Interviewer: The target is a helix-turn-helix family protein from Burkholderiaceae, possibly a single domain of it, and the binder is a nanobody.

Target sequence: MSVLVRDFGAAVRRLREASGWSQEQLAEHAGLNRSYVGEIERGSAIASIVTLDKLARAFNVPIERLLSHPSDGLSLATRPHSAFADPASPL

Starting nanobody: EVQLVESGGGLVQAGGSLRLSCAASGSTIRNRIMGWYRQAPGKQRVVVASIFFDDVTRYSNSVKGRFTISRDNAKNTVYLQMNSLKPEDTAVYYCWLLVNLYDLYWGQGTQVTVSS

Structure prediction before any mutation:
Amino acid sequence: MSVLVRDFGAAVRRLREASGWSQEQLAEHAGLNRSYVGEIERGSAIASIVTLDKLARAFNVPIERLLSHPSDGLSLATRPHSAFADPASPL
Amino acid sequence: EVQLVESGGGLVQAGGSLRLSCAASGSTIRNRIMGWYRQAPGKQRVVVASIFFDDVTRYSNSVKGRFTISRDNAKNTVYLQMNSLKPEDTAVYYCWLLVNLYDLYWGQGTQVTVSS
Repeated sequence: MSVLVRDFGAAVRRLREASGWSQEQLAEHAGLNRSYVGEIERGSAIASIVTLDKLARAFNVPIERLLSHPSDGLSLATRPHSAFADPASPL
Repeated sequence: EVQLVESGGGLVQAGGSLRLSCAASGSTIRNRIMGWYRQAPGKQRVVVASIFFDDVTRYSNSVKGRFTISRDNAKNTVYLQMNSLKPEDTAVYYCWLLVNLYDLYWGQGTQVTVSS
């Protein structure tokens, strides 16, 4: 599983939690299968451009904000302010 | 360094109101996703309100119609107006800020206690 795919899945989960949604609610809002949402969030599936568009519309965020990945390839767990791996993190 | 400082918590009777404030420093809040979550003793944390681009707001079902999130970009501060408070709203309330989807910050929390 690439760093890009894992980090994207984590960002999708973070947006979903910021929206106050379950995976089922995200799937409903985005017109996606709930299992596929779970696979995307875990980094088990690579989202297509069509899926990116559906997610961007569901979250009401610009698609470029979903595509903005840290350029150096470092995982989010190694950043000083990354919350993905922090058990105290709210999202 | 990005810091968030919550204030405005306290003890209030059921039916009362409180206004929470979250002052940000080290980063602008303009064009950023922000919100509030709460955690009651022995319970999982829950996102209660969020504010997205163009001030689009989202609320959990348990607070819709009672709570209002807003922000003042000039003061770099986000607010949570809490009306018609219930004992089940008792929790520590934390604000959070997404600088981008990968950088999340949160404050120390402020206690809200609603007595019956």

Where do they meet?

Designer: The site spans target helices bearing A11, R14, A18 and F59, together with neighbouring loops. Numbering is sequential along each chain, with no antibody scheme. Every structure and effect on binding here comes from computation, not experiment.

Interviewer: If Y102R goes into the binder, is the complex more or less stable?

Designer: Less stable, by prediction. In CDR3, Y102 lies against target D7, A11, H69, P70 and L76. Arginine keeps the backbone hydrogen bond to target R14, but of that packing only P70 remains, suggesting that a ring fills this spot better. The starting design remains the template, the best so far, on which each mutant is built.

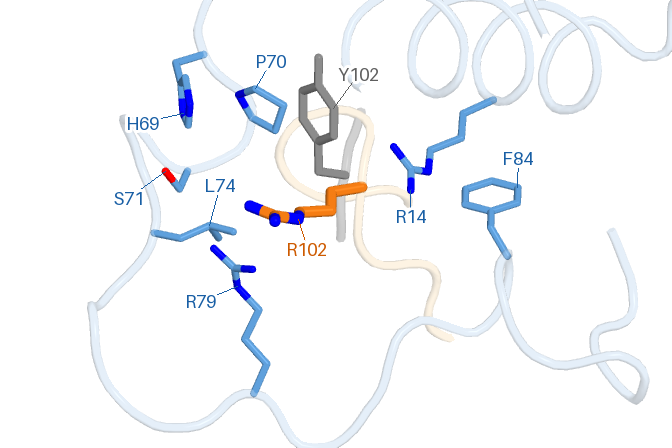
Y102R near target R14, H69 and P70, with the old side chain gray, the new one orange and target residues blue. In every panel, a dashed line is a polar contact in that particular model; the text follows the consensus of the predictions, so the two can differ.

Interviewer: After R58T+W96Y+V99T+Y102R, how well does it bind?

Designer: Far less well, the prediction says, and the mutant has no reliable placement. In the template, R58 hydrogen-bonds to target S19 and the F59 backbone, which threonine may be too short to reach. But Y102R already hurts alone, and the blame cannot be apportioned.

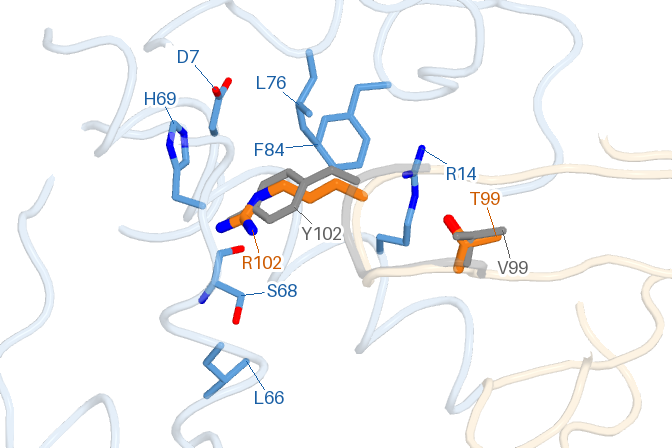
Y102R and V99T laid onto the template's pose, near target D7, R14 and H69.

Interviewer: With D54G, is binding tightened or loosened?

Designer: Loosened, in the model. Neither residue at this CDR2 position holds a steady contact. Binder F52 leaves target V61 while binder V47 and R58 gain contacts, so the interface offers no clear explanation.

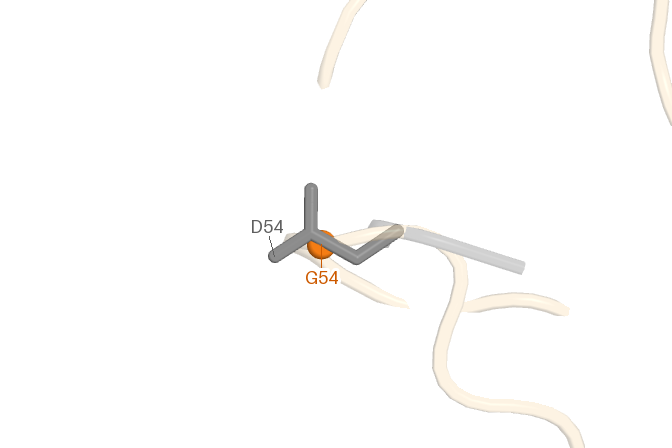
D54G, with no target residue close enough to draw.

Interviewer: Would F53P+L101V+Y102H+Y105R make the complex more or less stable?

Designer: More stable, as computed, so this becomes the template. The pose shifts. Binder P53 keeps target V61 and makes a backbone hydrogen bond to target N60. Binder V101 still covers target A11 and L15, while H102 retains a ring against target P70 and adds a hydrogen bond to the target's S68 backbone. Both positions lose their backbone bonds to target R14, and binder 105 lets go of target H81. The new bonds may help, but no mutation can be credited alone.

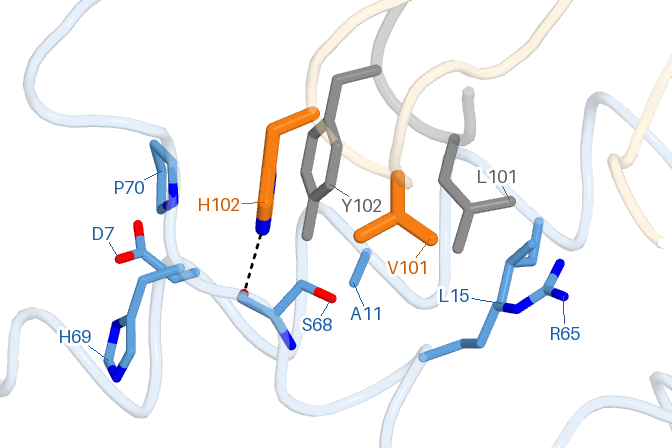
Y102H and L101V beside target A11, L15, S68 and P70.

Interviewer: How well does the binder do after S50G?

Designer: Predicted binding is far weaker, with no dependable pose. In CDR2, S50 hydrogen-bonds to the backbone of target A18. Glycine removes the hydroxyl and makes the chain more flexible, either of which could unsettle this patch.

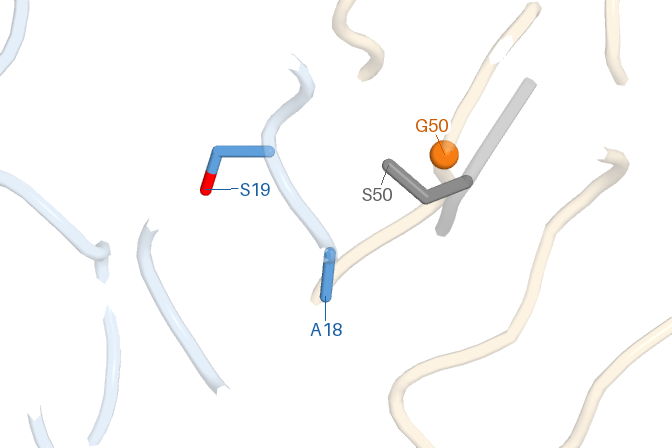
S50G next to target A18 and S19.

Interviewer: On this template, does D54G tighten or loosen binding?

Designer: Seemingly neither, by prediction, so it is not kept. Binder D54 only grazes target N60; glycine gives that up, and binder F52 gains target F59. The same mutation hurts the starting design, so its cost appears to depend on context.

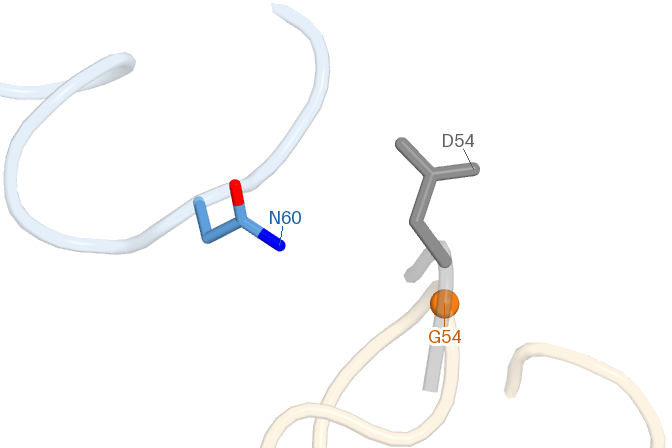
D54G beside target N60.

Interviewer: If F52Y goes in, is the complex more or less stable?

Designer: Far less stable in the model, which cannot place the binder with confidence. In CDR2, F52 nestles against target A18, S19 and V61. Tyrosine adds only a hydroxyl, so this largely nonpolar spot probably lacks room or a bonding partner for it.

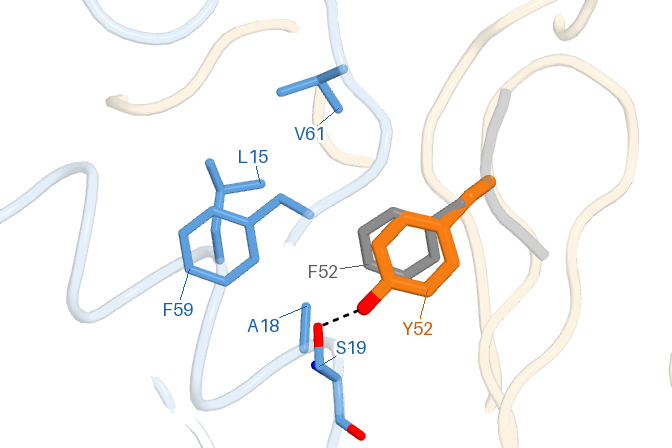
F52Y among target A18, S19, F59 and V61.

Interviewer: After L104P, how well does it bind?

Designer: Better, the prediction suggests, and this is the new template. Binder L104 rests on F84 in the target's tail, whereas proline meets target R14 on the helix. As the pose shifts, binder Y37, V47 and W96 also release F84; V47 meets target A18, and binder N100 meets target S68. Proline may stiffen CDR3 in a shape that suits the helical site.

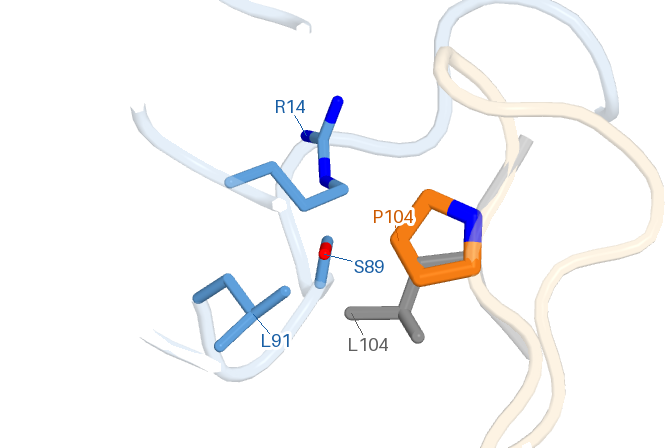
L104P with the old binder laid onto the new pose, near target R14, S89 and L91.

Interviewer: With N31W+P53A+V56T+V99L, is binding tightened or loosened?

Designer: Greatly loosened, as modelled, and the pose moves. Binder 31 and 53 lose their backbone hydrogen bonds to target R65 and N60, respectively. Binder 56 also leaves N60, and 99 trades target G73 for a glancing touch on L76. The binder's unchanged F52 loses target A18 and V61, so CDR2 seems broadly unseated.

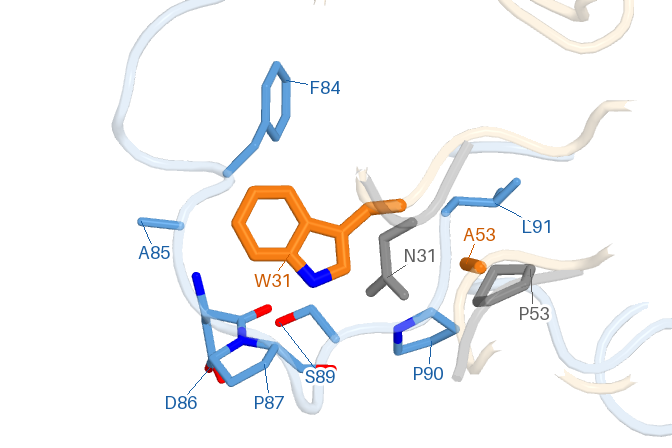
N31W and P53A with the old binder laid onto the new pose, near target F84 through L91.

Interviewer: Would D54I leave the complex more or less stable?

Designer: Less stable, by prediction. Isoleucine skims target N60 just as aspartate does, while binder N100 and H102 lose packing against target S68. A hydrophobic side chain with little to bury against may be a liability, though the local contacts do not explain the drop.

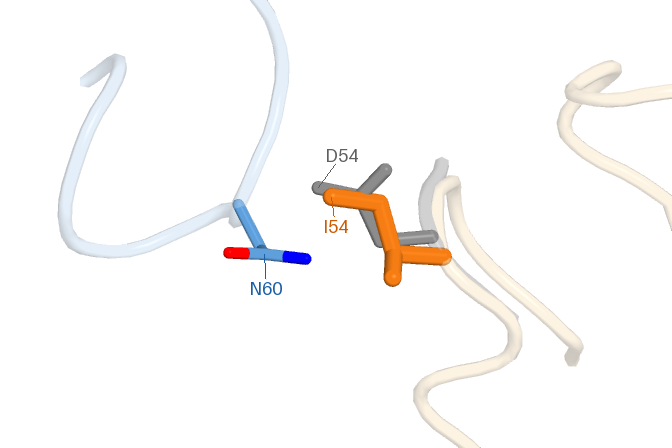
D54I beside target N60.

Interviewer: After R32S+F52L+P104S+R105L, how well does it bind?

Designer: It is expected to bind far less well, and no trustworthy pose emerges. Binder R32 and R105 have little or no contact to lose. Likelier causes are removing the F52 ring from target A18, F59 and V61, and the proline from target R14, but neither is isolated.

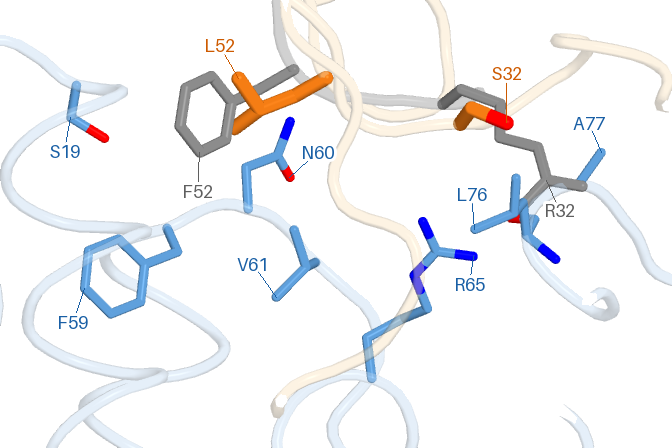
F52L and R32S near target F59, V61 and R65.

Interviewer: Does S50N+F52L+P53T+P104R tighten or loosen binding?

Designer: It loosens predicted binding sharply, leaving the placement uncertain. Binder S50, F52 and P53 form a compact patch against target A18, F59, N60 and V61. Reshaping it while also replacing the CDR3 proline plausibly spoils the fit on both loops.

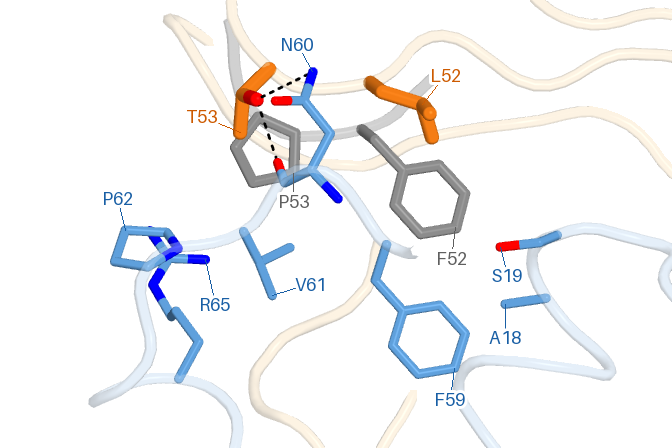
F52L and P53T near target A18, F59, N60 and V61.

Interviewer: With S50I+V101L+D103V+P104N, is the complex more or less stable?

Designer: Far less stable, as computed, with no settled pose. Isoleucine cannot make serine's side-chain hydrogen bond to target A18, and asparagine lacks proline's rigidity beside target R14. Those are plausible causes, but the group says little about any one member.

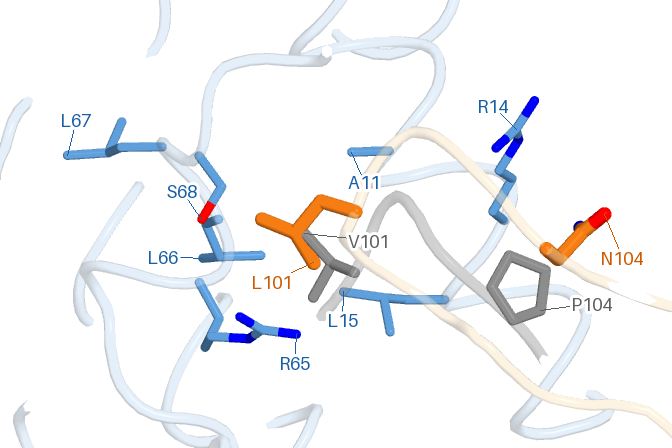
V101L and P104N near target A11, R14 and L15.

Interviewer: How well does it bind after R32Y+R58S+N100V+R105E?

Designer: Far less well, by prediction, and its position is unresolved. Binder R58 stretches along target S19, W21 and F59, hydrogen-bonding to S19 and the backbone of A58 and F59. Serine is probably too short for that, though the other mutations may contribute.

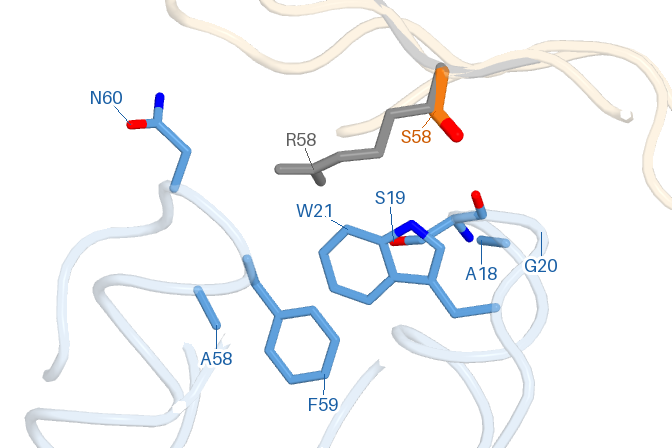
R58S laid onto the template's pose, near target S19, W21, A58 and F59.

Interviewer: With F52Q+R58K+V101L+H102W, is binding tightened or loosened?

Designer: Much loosened in the model, again without a credible pose. Glutamine puts a polar group where binder F52 meets nonpolar surface. Lysine keeps the charge of binder R58 but not its branched hydrogen-bonding tip, and tryptophan may crowd target S68 and P70. Any of these could matter.

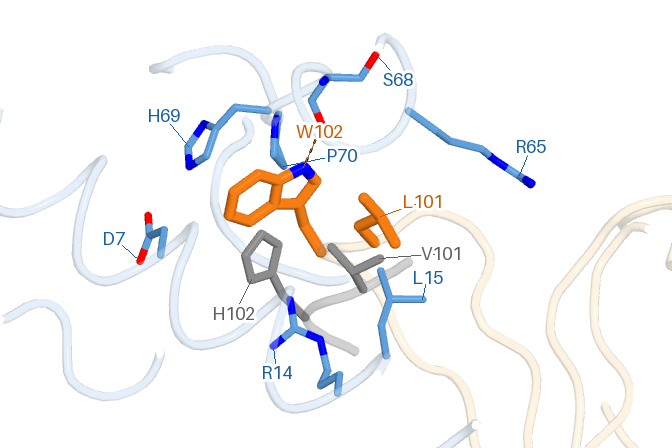
H102W and V101L near target D7, L15, S68 and P70.

Interviewer: If D103V goes in alone, is the complex more or less stable?

Designer: More stable, by prediction, and it joins the template. In CDR3, aspartate hardly reaches target L74, whereas valine sits against it, a sensible nonpolar pairing. Binder V99 also meets L74, and N100 gains hydrogen bonds to the target backbone at H69 and P70. That apparently outweighs losing some packing on target S68 and binder R58's bond to target S19. The earlier mutant containing D103V fares badly, so a losing group can hide a useful mutation.

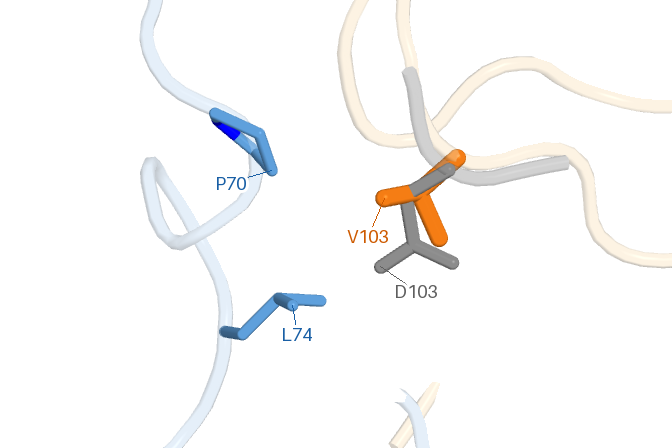
D103V beside target P70 and L74.

Interviewer: Which design comes out best overall?

Designer: The one carrying F53P+L101V+Y102H+D103V+L104P+Y105R. It is predicted to bind far better than the start, with a confidently modelled interface.

Its sequence: EVQLVESGGGLVQAGGSLRLSCAASGSTIRNRIMGWYRQAPGKQRVVVASIFPDDVTRYSNSVKGRFTISRDNAKNTVYLQMNSLKPEDTAVYYCWLLVNVHVPRWGQGTQVTVSS

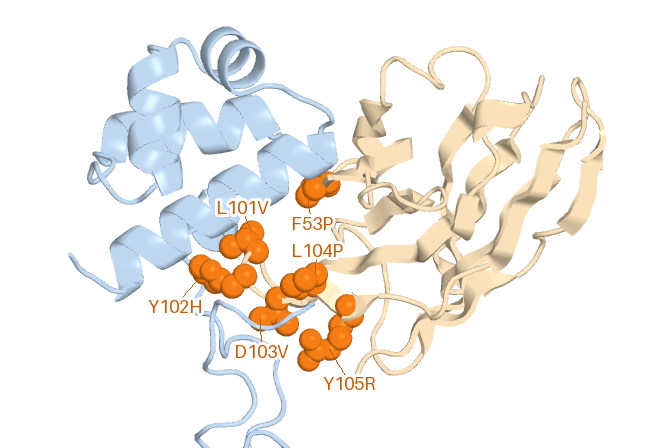
The whole final complex, target pale blue and binder pale orange, with side chains that differ from the start as orange spheres.

Interviewer: What does this target want from a binder?

Designer: In CDR2, the predictions favor serine at 50 to bond with the target's A18 backbone and phenylalanine at 52 against target F59 and V61. Proline at 53 and a long arginine at 58 complete that patch, although their evidence comes only from grouped mutations.

In CDR3, they favor a small nonpolar residue at 103 against target L74, and proline at 104. The best design also has an aliphatic side chain at 101 on target A11 and L15, with asparagine at 100 and a histidine ring at 102 bonding to the backbone of the target loop from S68 to D72.

They disfavor glycine at binder 50, tyrosine at 52, isoleucine at 54 and arginine at 102, as well as every combination here that replaces binder S50, F52 or R58.